Mutating a nanobody against a Persicobacter nucleotidyl transferase domain

The target is a polymerase nucleotidyl transferase domain-containing protein from Persicobacter, possibly just one domain of it: MEVRDLDLSAKDLGILQSILNQYFPDAQAWAYGSRVTGKARPGSDLDVVVLVPRASPAFYEMREALVESDISVRVDLFVWGEIPGQFQEQIKEAFFILQ

The starting binder is a nanobody: QVQLQESGGGLVQPGGSLRLSCAASGFTFSILFMRWYRQAPGEEREFVAFILTDVGVTNYADSVKGRFTISRDNGKNTLYLQMNSLKPEDTAVYFCVAQTRSLSLSWGQGTQVTVSS

Modelled complex:
């Protein structure tokens, strides 16, 4: 699986990175899925995982902040430690570091 | 502007070893992350390995696990791939790729590895 440049506008990326830094300043976060493999359509969701072991109040607050933001794409937000191992292996083949 | 240069490819017999290097130059302070991909004749590029020292995560494609070892020289912005027990199926052009702070990818020109019986 080949990785491509992140298919996301500069505006949306800025919003996403600002919110990531607000809620998870000490954790990595990755984009994966169709927007990093060159297979996205204009309506494709943006898949994001935060490299923490489990969901916390900050995770749910971040999901709400994304919904209330001006970001123009739907963000599907997950935590690394709650993703099944086989999907973790797929994500590792093609991802883009957000922070 | 980041430039990546792979080296260390060559012709080797099955069971042999090679060590690839990827040296970064230019605006290397902008590099966040480096990894290896490869492209066999007539195929799409495929993932080989990455290492993230900050979070202690490494990963290898299933086809190279146990035979290849990725490492990084933090002082030189150099990425390495130690390839042992090479097979004809490992024949490919090997590329390193860096993600920069501008969140774009920079690809090297590639180094040819040929494993022939």
């Amino acid at each position: 699986m080949e990785v491509r440049d992140l298919d996301l506008s500069a505006k949306d990326l800025g919003i996403l990175q600002s919110i990531l830094n607000q809620y998870f300043p000490d954790a990595q976060a990755w984009a994966y899925g169709s927007r990093v493999t060159g297979k996205a359509r204009p309506g494709s969701d943006l898949d994001v995982v935060v490299l923490v072991p489990r969901a916390s109040p900050a995770f749910y607050e971040m999901r709400e902040a994304l919904v209330e933001s001006d970001i123009s794409v739907r963000v599907d937000l997950f935590v690394w430690g709650e993703i099944p191992g086989q999907f973790q292996e797929q994500i590792k083949e093609a991802f883009f570091i957000l922070q | 502007q980041v430039q990546l240069q792979e080296s260390g490819g060559g012709l080797v017999q099955p069971g042999g070893s090679l060590r690839l290097s990827c040296a970064a130059s230019g605006f290397t302070f902008s590099i966040l992350f480096m990894r290896w991909y490869r492209q066999a004749p007539g195929e799409e590029r495929e993932f080989v390995a990455f290492i993230l020292t900050d979070v202690g995560v490494t990963n290898y494609a299933d086809s190279v696990k146990g035979r290849f070892t990725i490492s990084r020289d933090n002082g030189k912005n150099t990425l390495y791939l130690q390839m042992n027990s090479l097979k004809p199926e490992d024949t490919a052009v090997y590329f390193c790729v860096a993600q920069t702070r501008s969140l774009s990818l920079s690809w090297g020109q590639g180094t040819q590895v040929t494993v022939s019986s």

The site spans the target's N-terminal loop, the helix bearing L13, strand residue W30, and a stretch from helical K92 and E93 through F95 to strand residues F96 and I97. Numbering is sequential along each chain, with no antibody scheme. All structures and outcomes here are computed, and none is measured. Each design is compared with the reference, the best design so far, which is initially the starting nanobody.

The first design carries L105E in CDR3. The leucine lies against target V3, R4, D5 and F96, and its backbone hydrogen-bonds to D5. With this mutation, the complex is predicted to be much weaker, and no reliable binding geometry emerges. Glutamate probably fails because it puts a negative charge beside two hydrophobic residues and an aspartate.

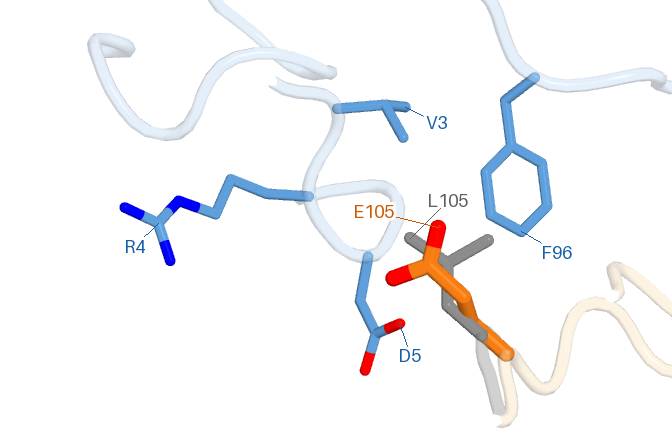
L105E overlaid on the reference pose near target V3, R4, D5 and F96, with the old side chain gray, the new one orange and the target blue. The close-ups each come from a single predicted structure, whose polar contacts are dashed; a bond that most other predictions lack is treated as absent in the text.

F50W enlarges a CDR2 ring that rests on target K92 and F95. For predicted binding, it is detrimental. Tryptophan keeps both contacts and adds a hydrogen bond to the K92 backbone, so the contacts alone do not explain the loss. The larger ring may fit less comfortably.

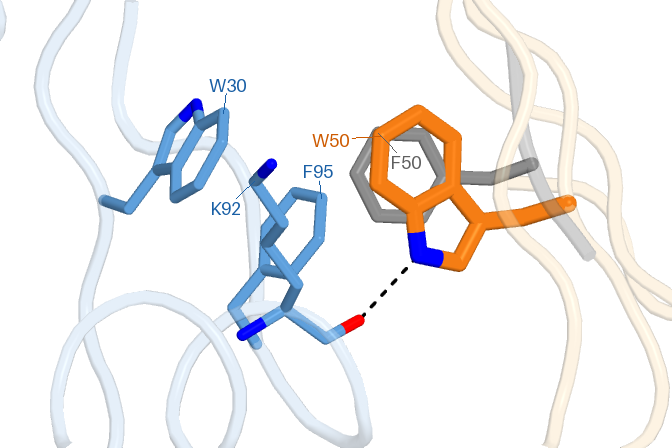
F50W with target W30, K92 and F95.

L52I alters the CDR2 leucine that contacts target W30. In the model, this binder underperforms the reference, and its placement is uncertain. Isoleucine is just as hydrophobic but branches closer to the backbone, which suggests that shape matters here.

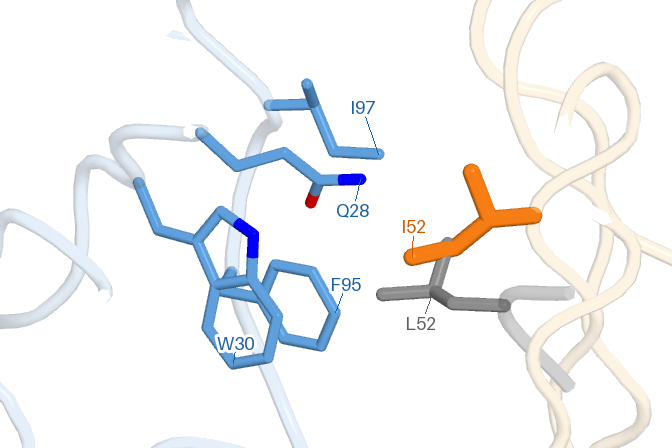
L52I with target Q28, W30, F95 and I97.

F50I replaces the ring on target K92 and F95 with a branched aliphatic group. The predicted hold becomes much looser, with no dependable pose. A flat aromatic face probably covers the lysine's carbon chain and the neighboring ring better than isoleucine can.

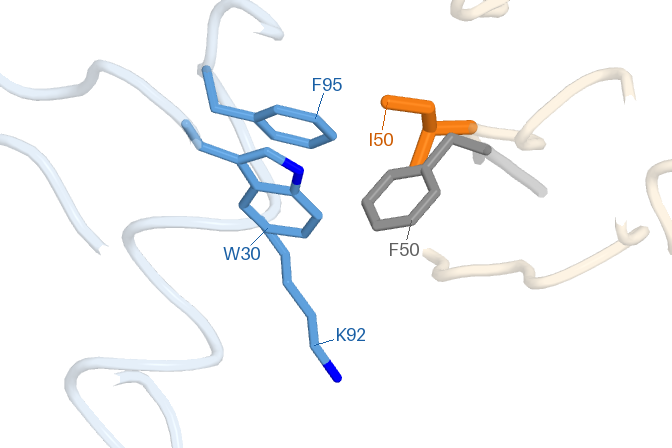
F50I overlaid on the reference pose, with target W30, K92 and F95.

L52S puts a small polar residue in place of the leucine against target W30. The variant is dropped, as it is expected to bind far worse. The model cannot settle on a complex, plausibly because serine offers the tryptophan almost no hydrophobic surface.

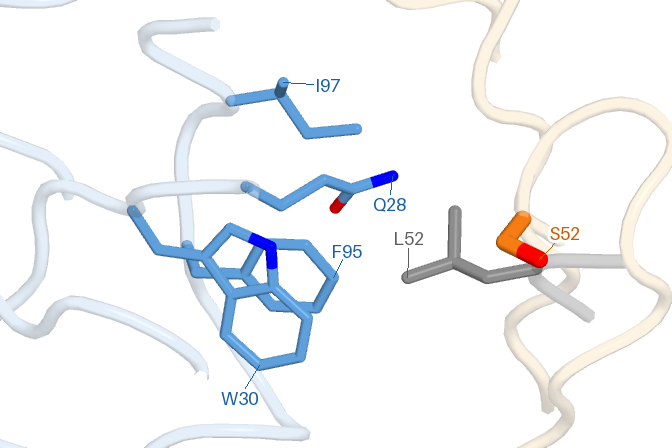
L52S overlaid on the reference pose, with target Q28, W30, F95 and I97.

L103K changes a CDR3 leucine that sits against target L13 and F96. The modelled complex is tighter, and this design becomes the reference. Lysine gives up F96 but lies along target L8, S9 and L13. It forms a backbone-to-backbone hydrogen bond with L6 and another bond to the L8 backbone, while binder L52 gains contact with target F95. The new bonds probably anchor CDR3 to the target's N-terminal loop.

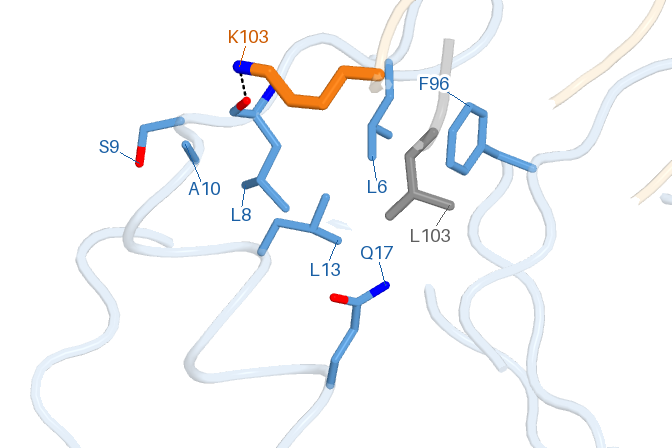
L103K with target L6, L8, S9, A10, L13, Q17 and F96.

K103N then shortens that lysine, with its bonds to target L6 and L8 and its contacts along L8, S9 and L13. The mutation is beneficial for predicted binding, and N103 is carried forward in the new reference. Asparagine keeps both hydrogen bonds but sheds the packing. Binder L105 sits more closely against target D5, and binder L52 loses target F95. The position seems to reward backbone hydrogen bonding more than bulk or charge, and a short amide may supply it with less flexibility to restrain.

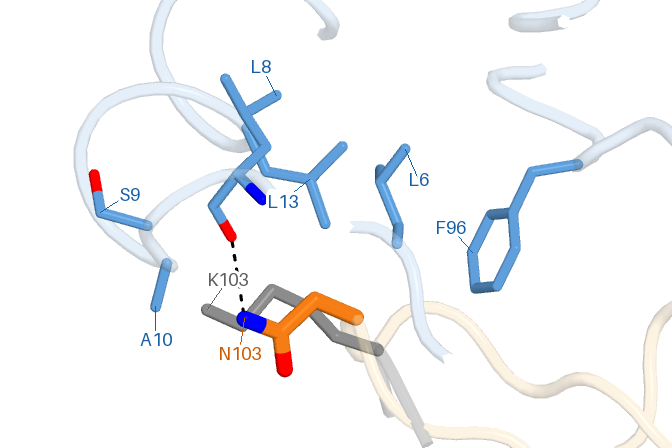
K103N with target L6, L8, S9, A10, L13 and F96.

F33W enlarges the CDR1 ring lying on target F95 and I97. The binder falls far short of the reference in the prediction. Tryptophan keeps those contacts and reaches target V3, and binder L32 closes on target I97. However, binder R35 shifts its hydrogen bond from the backbone of target F95 to that of E93, and binder N103 loses its bond to target L6. The extra bulk appears to push the interface out of register.

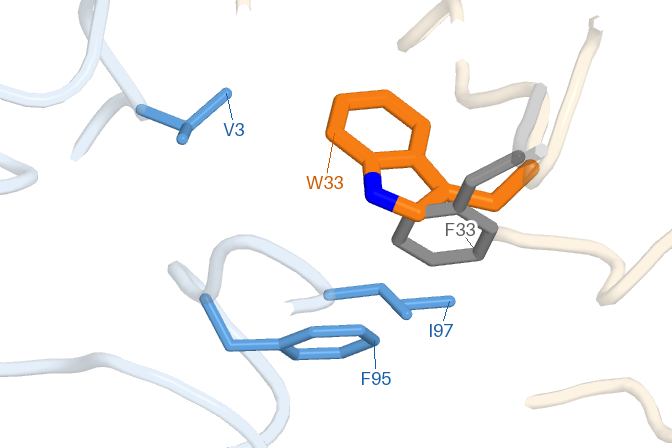
F33W with target V3, F95 and I97.

F33N instead sets a small amide where the ring meets target F95 and I97. The computed hold is far looser, and no trustworthy pose is found. Asparagine presumably leaves this hydrophobic patch uncovered. Taken with the tryptophan result, this points to a need for a nonpolar group of about phenylalanine's size.

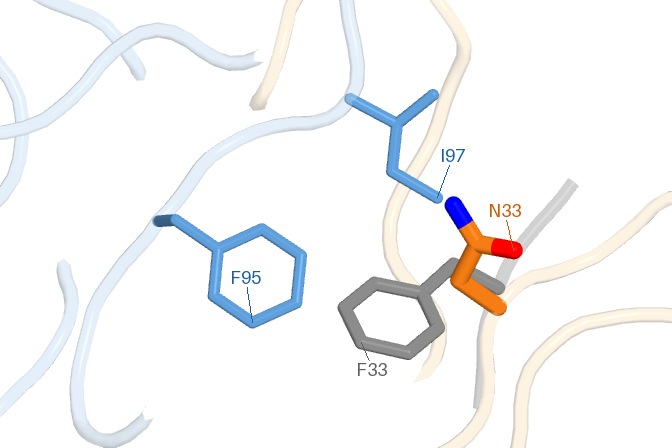
F33N overlaid on the reference pose, with target F95 and I97.

N59R lengthens a CDR2 residue that touches target K92. Predicted to bind much worse, the variant is discarded. Its docking is unresolved, but a long, positive side chain beside a lysine could bring both repulsion and crowding, even with target E89 nearby.

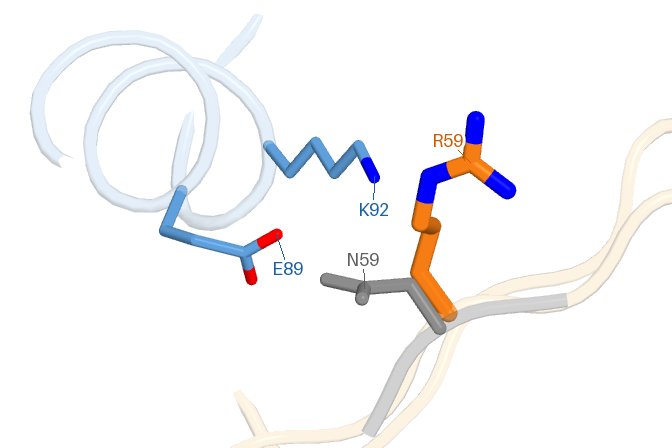
N59R overlaid on the reference pose, with target E89 and K92.

F50W is now applied to the N103 reference, where the phenylalanine still rests on target K92 and F95. The predicted complex is weaker. Tryptophan again keeps those contacts and bonds to the K92 backbone, while binder L105 loses its packing against target D5. Seen in both backgrounds, the result shows that an added hydrogen bond does not guarantee a gain.

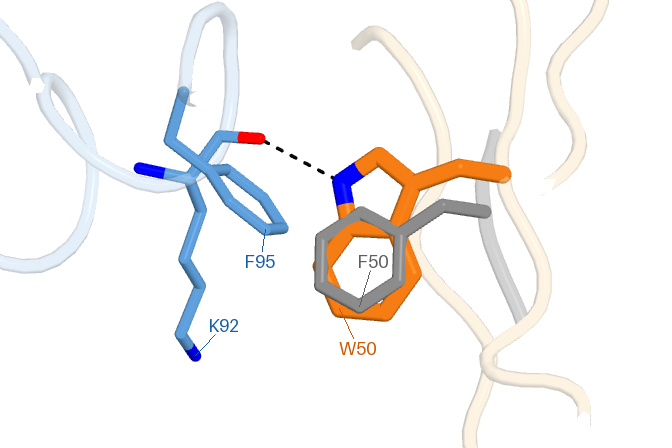
F50W with target K92 and F95.

L52F brings an aromatic ring to the leucine's place beside target W30. It is strongly detrimental to modelled binding, and the complex has no well-defined arrangement. With isoleucine and serine also faring poorly, the likely requirement is leucine's particular size and shape.

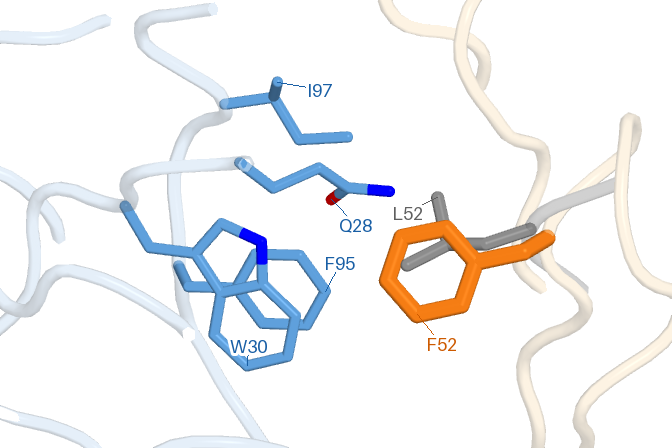
L52F with target Q28, W30, F95 and I97.

L32E puts a charge on a CDR1 residue that only grazes target I97. By prediction, the binder performs far below the reference. Glutamate makes no lasting contact with the target, and binder L105 loosens against target D5. These small changes do not account for so large a loss, though the leucine may help shape CDR1.

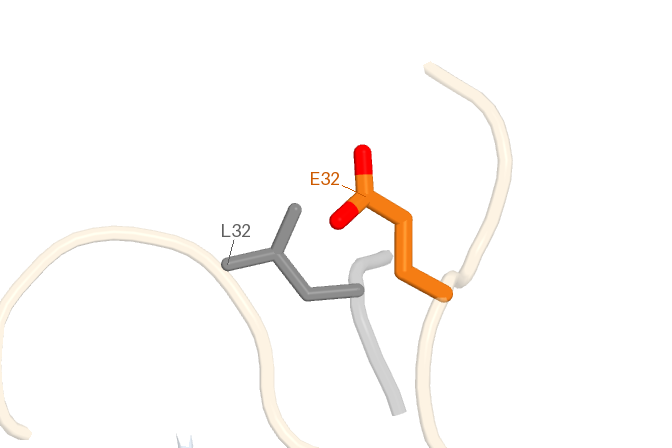
L32E, with no target residue close enough to be drawn.

S102R alters a CDR3 serine that brushes target L13 and F96. The predicted hold is neither tighter nor looser, so the reference stays. Arginine touches the same residues just as lightly, and binder L105 again eases off target D5. The side chain probably points mostly into solvent, where it costs and earns little.

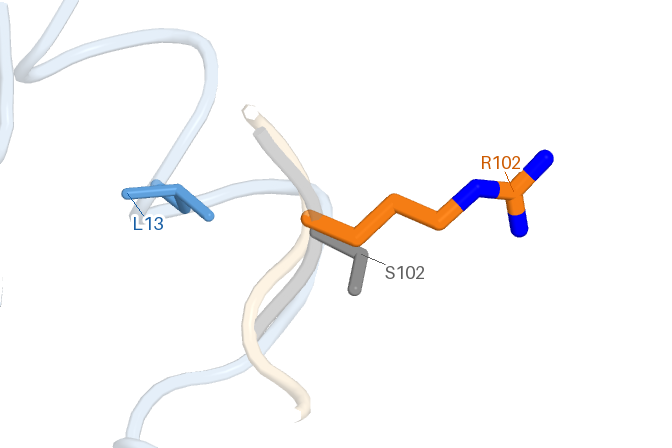
S102R with target L13.

L105E is tried on the N103 reference, whose leucine contacts target V3, R4, D5 and F96. The variant is dropped for far worse predicted binding, and again has no credible pose. The hydrogen bonds at binder position 103 apparently cannot offset a charge in this partly hydrophobic spot.

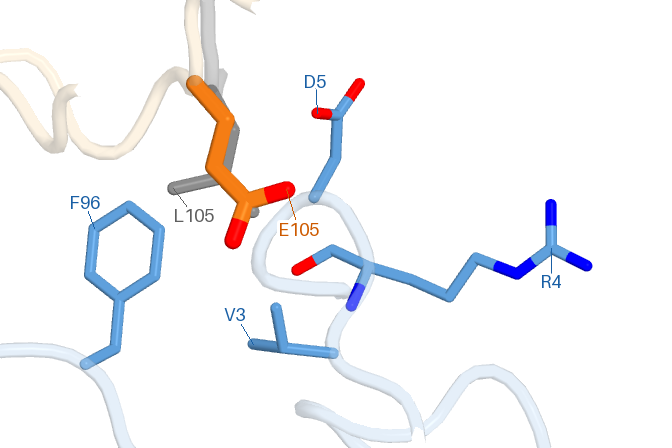
L105E overlaid on the reference pose, with target V3, R4, D5 and F96.

L32F swaps the leucine at the edge of target I97 for a ring. The complex is computed to be much weaker, and the binder's position is poorly determined. Since both a charged and an aromatic replacement do badly, this leucine may have a structural role that its slight target contact does not reveal.

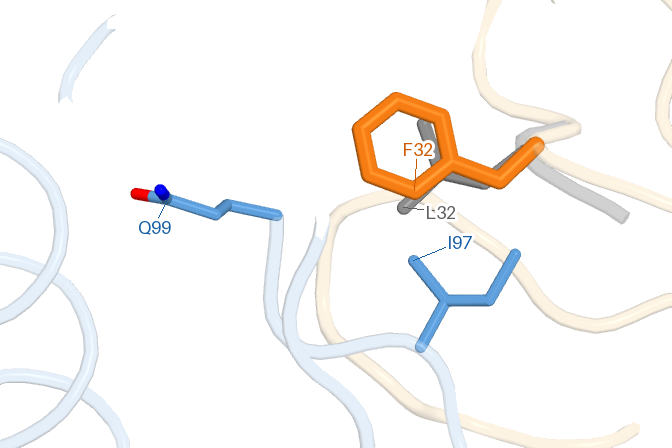
L32F overlaid on the reference pose, with I97 and Q99 of the target.

Q99Y replaces the binder's CDR3 glutamine, which lies against target F96 and I97 and hydrogen-bonds to the I97 backbone. The mutation is highly detrimental to predicted binding, leaving no convincing complex. Tyrosine can form hydrogen bonds, but its rigid ring probably cannot place the hydroxyl where the amide sits.

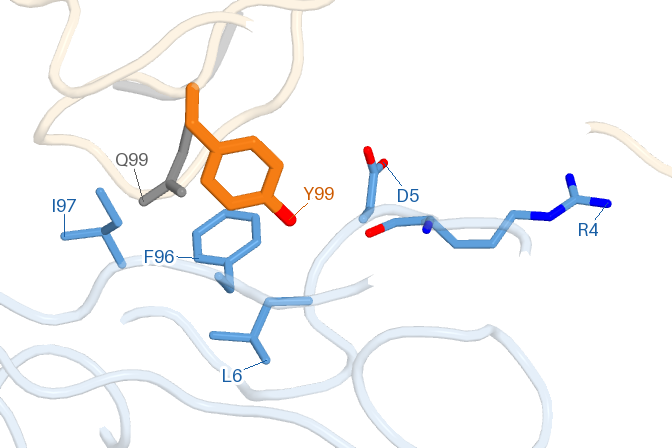
Q99Y overlaid on the reference pose, with target R4, D5, L6, F96 and I97.

Q99F puts a purely hydrophobic ring in that same position, against target F96 and I97. In the model, the binder trails the reference by a wide margin and finds no clear pose. The two rings together suggest that the target's strand needs a slender partner for its backbone, despite its hydrophobic side chains.

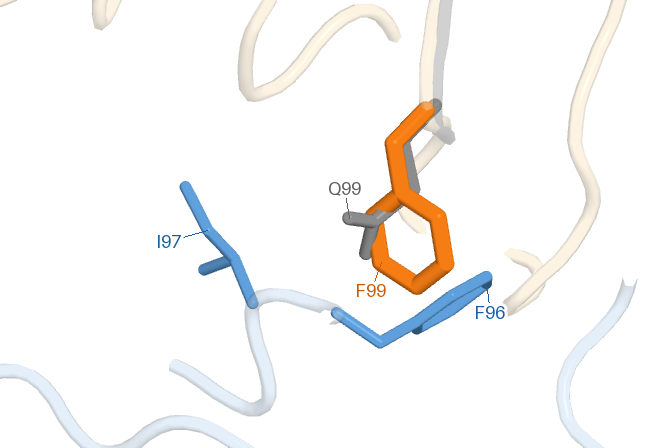
Q99F overlaid on the reference pose, with target F96 and I97.

S104D adds a negative charge at a CDR3 serine in light contact with target D5 and F96. The expected hold is much looser, and the pose is in doubt. Repulsion from D5 is a plausible cause, as is distortion of the loop between binder N103 and L105.

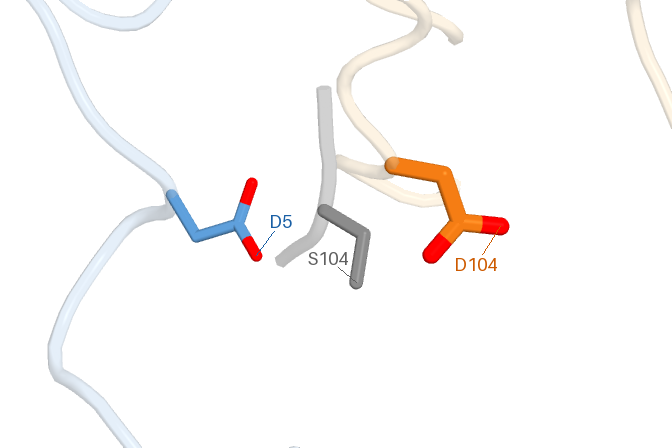
S104D overlaid on the reference pose, with target D5.

The best design overall differs from the start only by L103N, reached by way of lysine. It is predicted to bind far better than the starting nanobody, with moderate confidence in the modelled interface. Its sequence is: QVQLQESGGGLVQPGGSLRLSCAASGFTFSILFMRWYRQAPGEEREFVAFILTDVGVTNYADSVKGRFTISRDNGKNTLYLQMNSLKPEDTAVYFCVAQTRSNSLSWGQGTQVTVSS

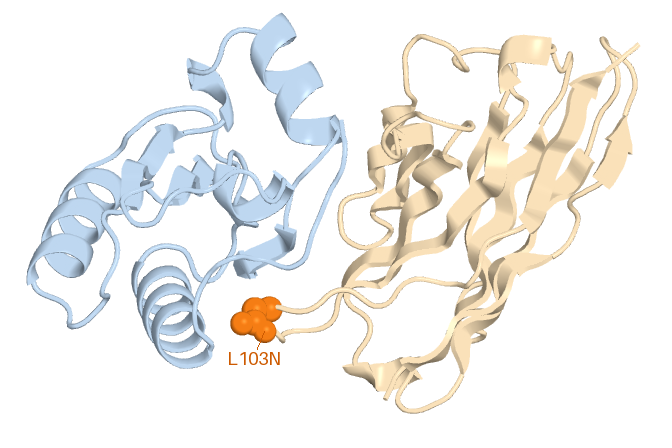
The final complex, with the target pale blue, the binder pale orange and the side chain that differs from the start as orange spheres.

For this target, the predictions favor closely fitted hydrophobic contacts combined with hydrogen bonds to its exposed backbone. The binder's hydrophobic contacts come from F33 on target F95 and I97, F50 on target K92 and F95, L52 on target W30, and L105 on target V3 and F96. Phenylalanine suits the first two positions and leucine the other two, ahead of every replacement tried.

On the polar side, the predictions favor amides at binder positions 103 and 99, with asparagine bonding to the backbone of target L6 and L8, and glutamine to that of I97. Binder R35 and Y37 also bond to the target's backbone, at F95 and E93, although neither is varied here.

The modelled results argue against larger rings at binder positions 33 and 50, aromatics at 32, 52 and 99, small polar residues at 33 and 52, acids at 104 and 105 near target D5, and arginine at 59 beside target K92. Light contact is no assurance that a position is free to change: binder position 102 tolerates arginine, but L32 and S104 are best kept as they are.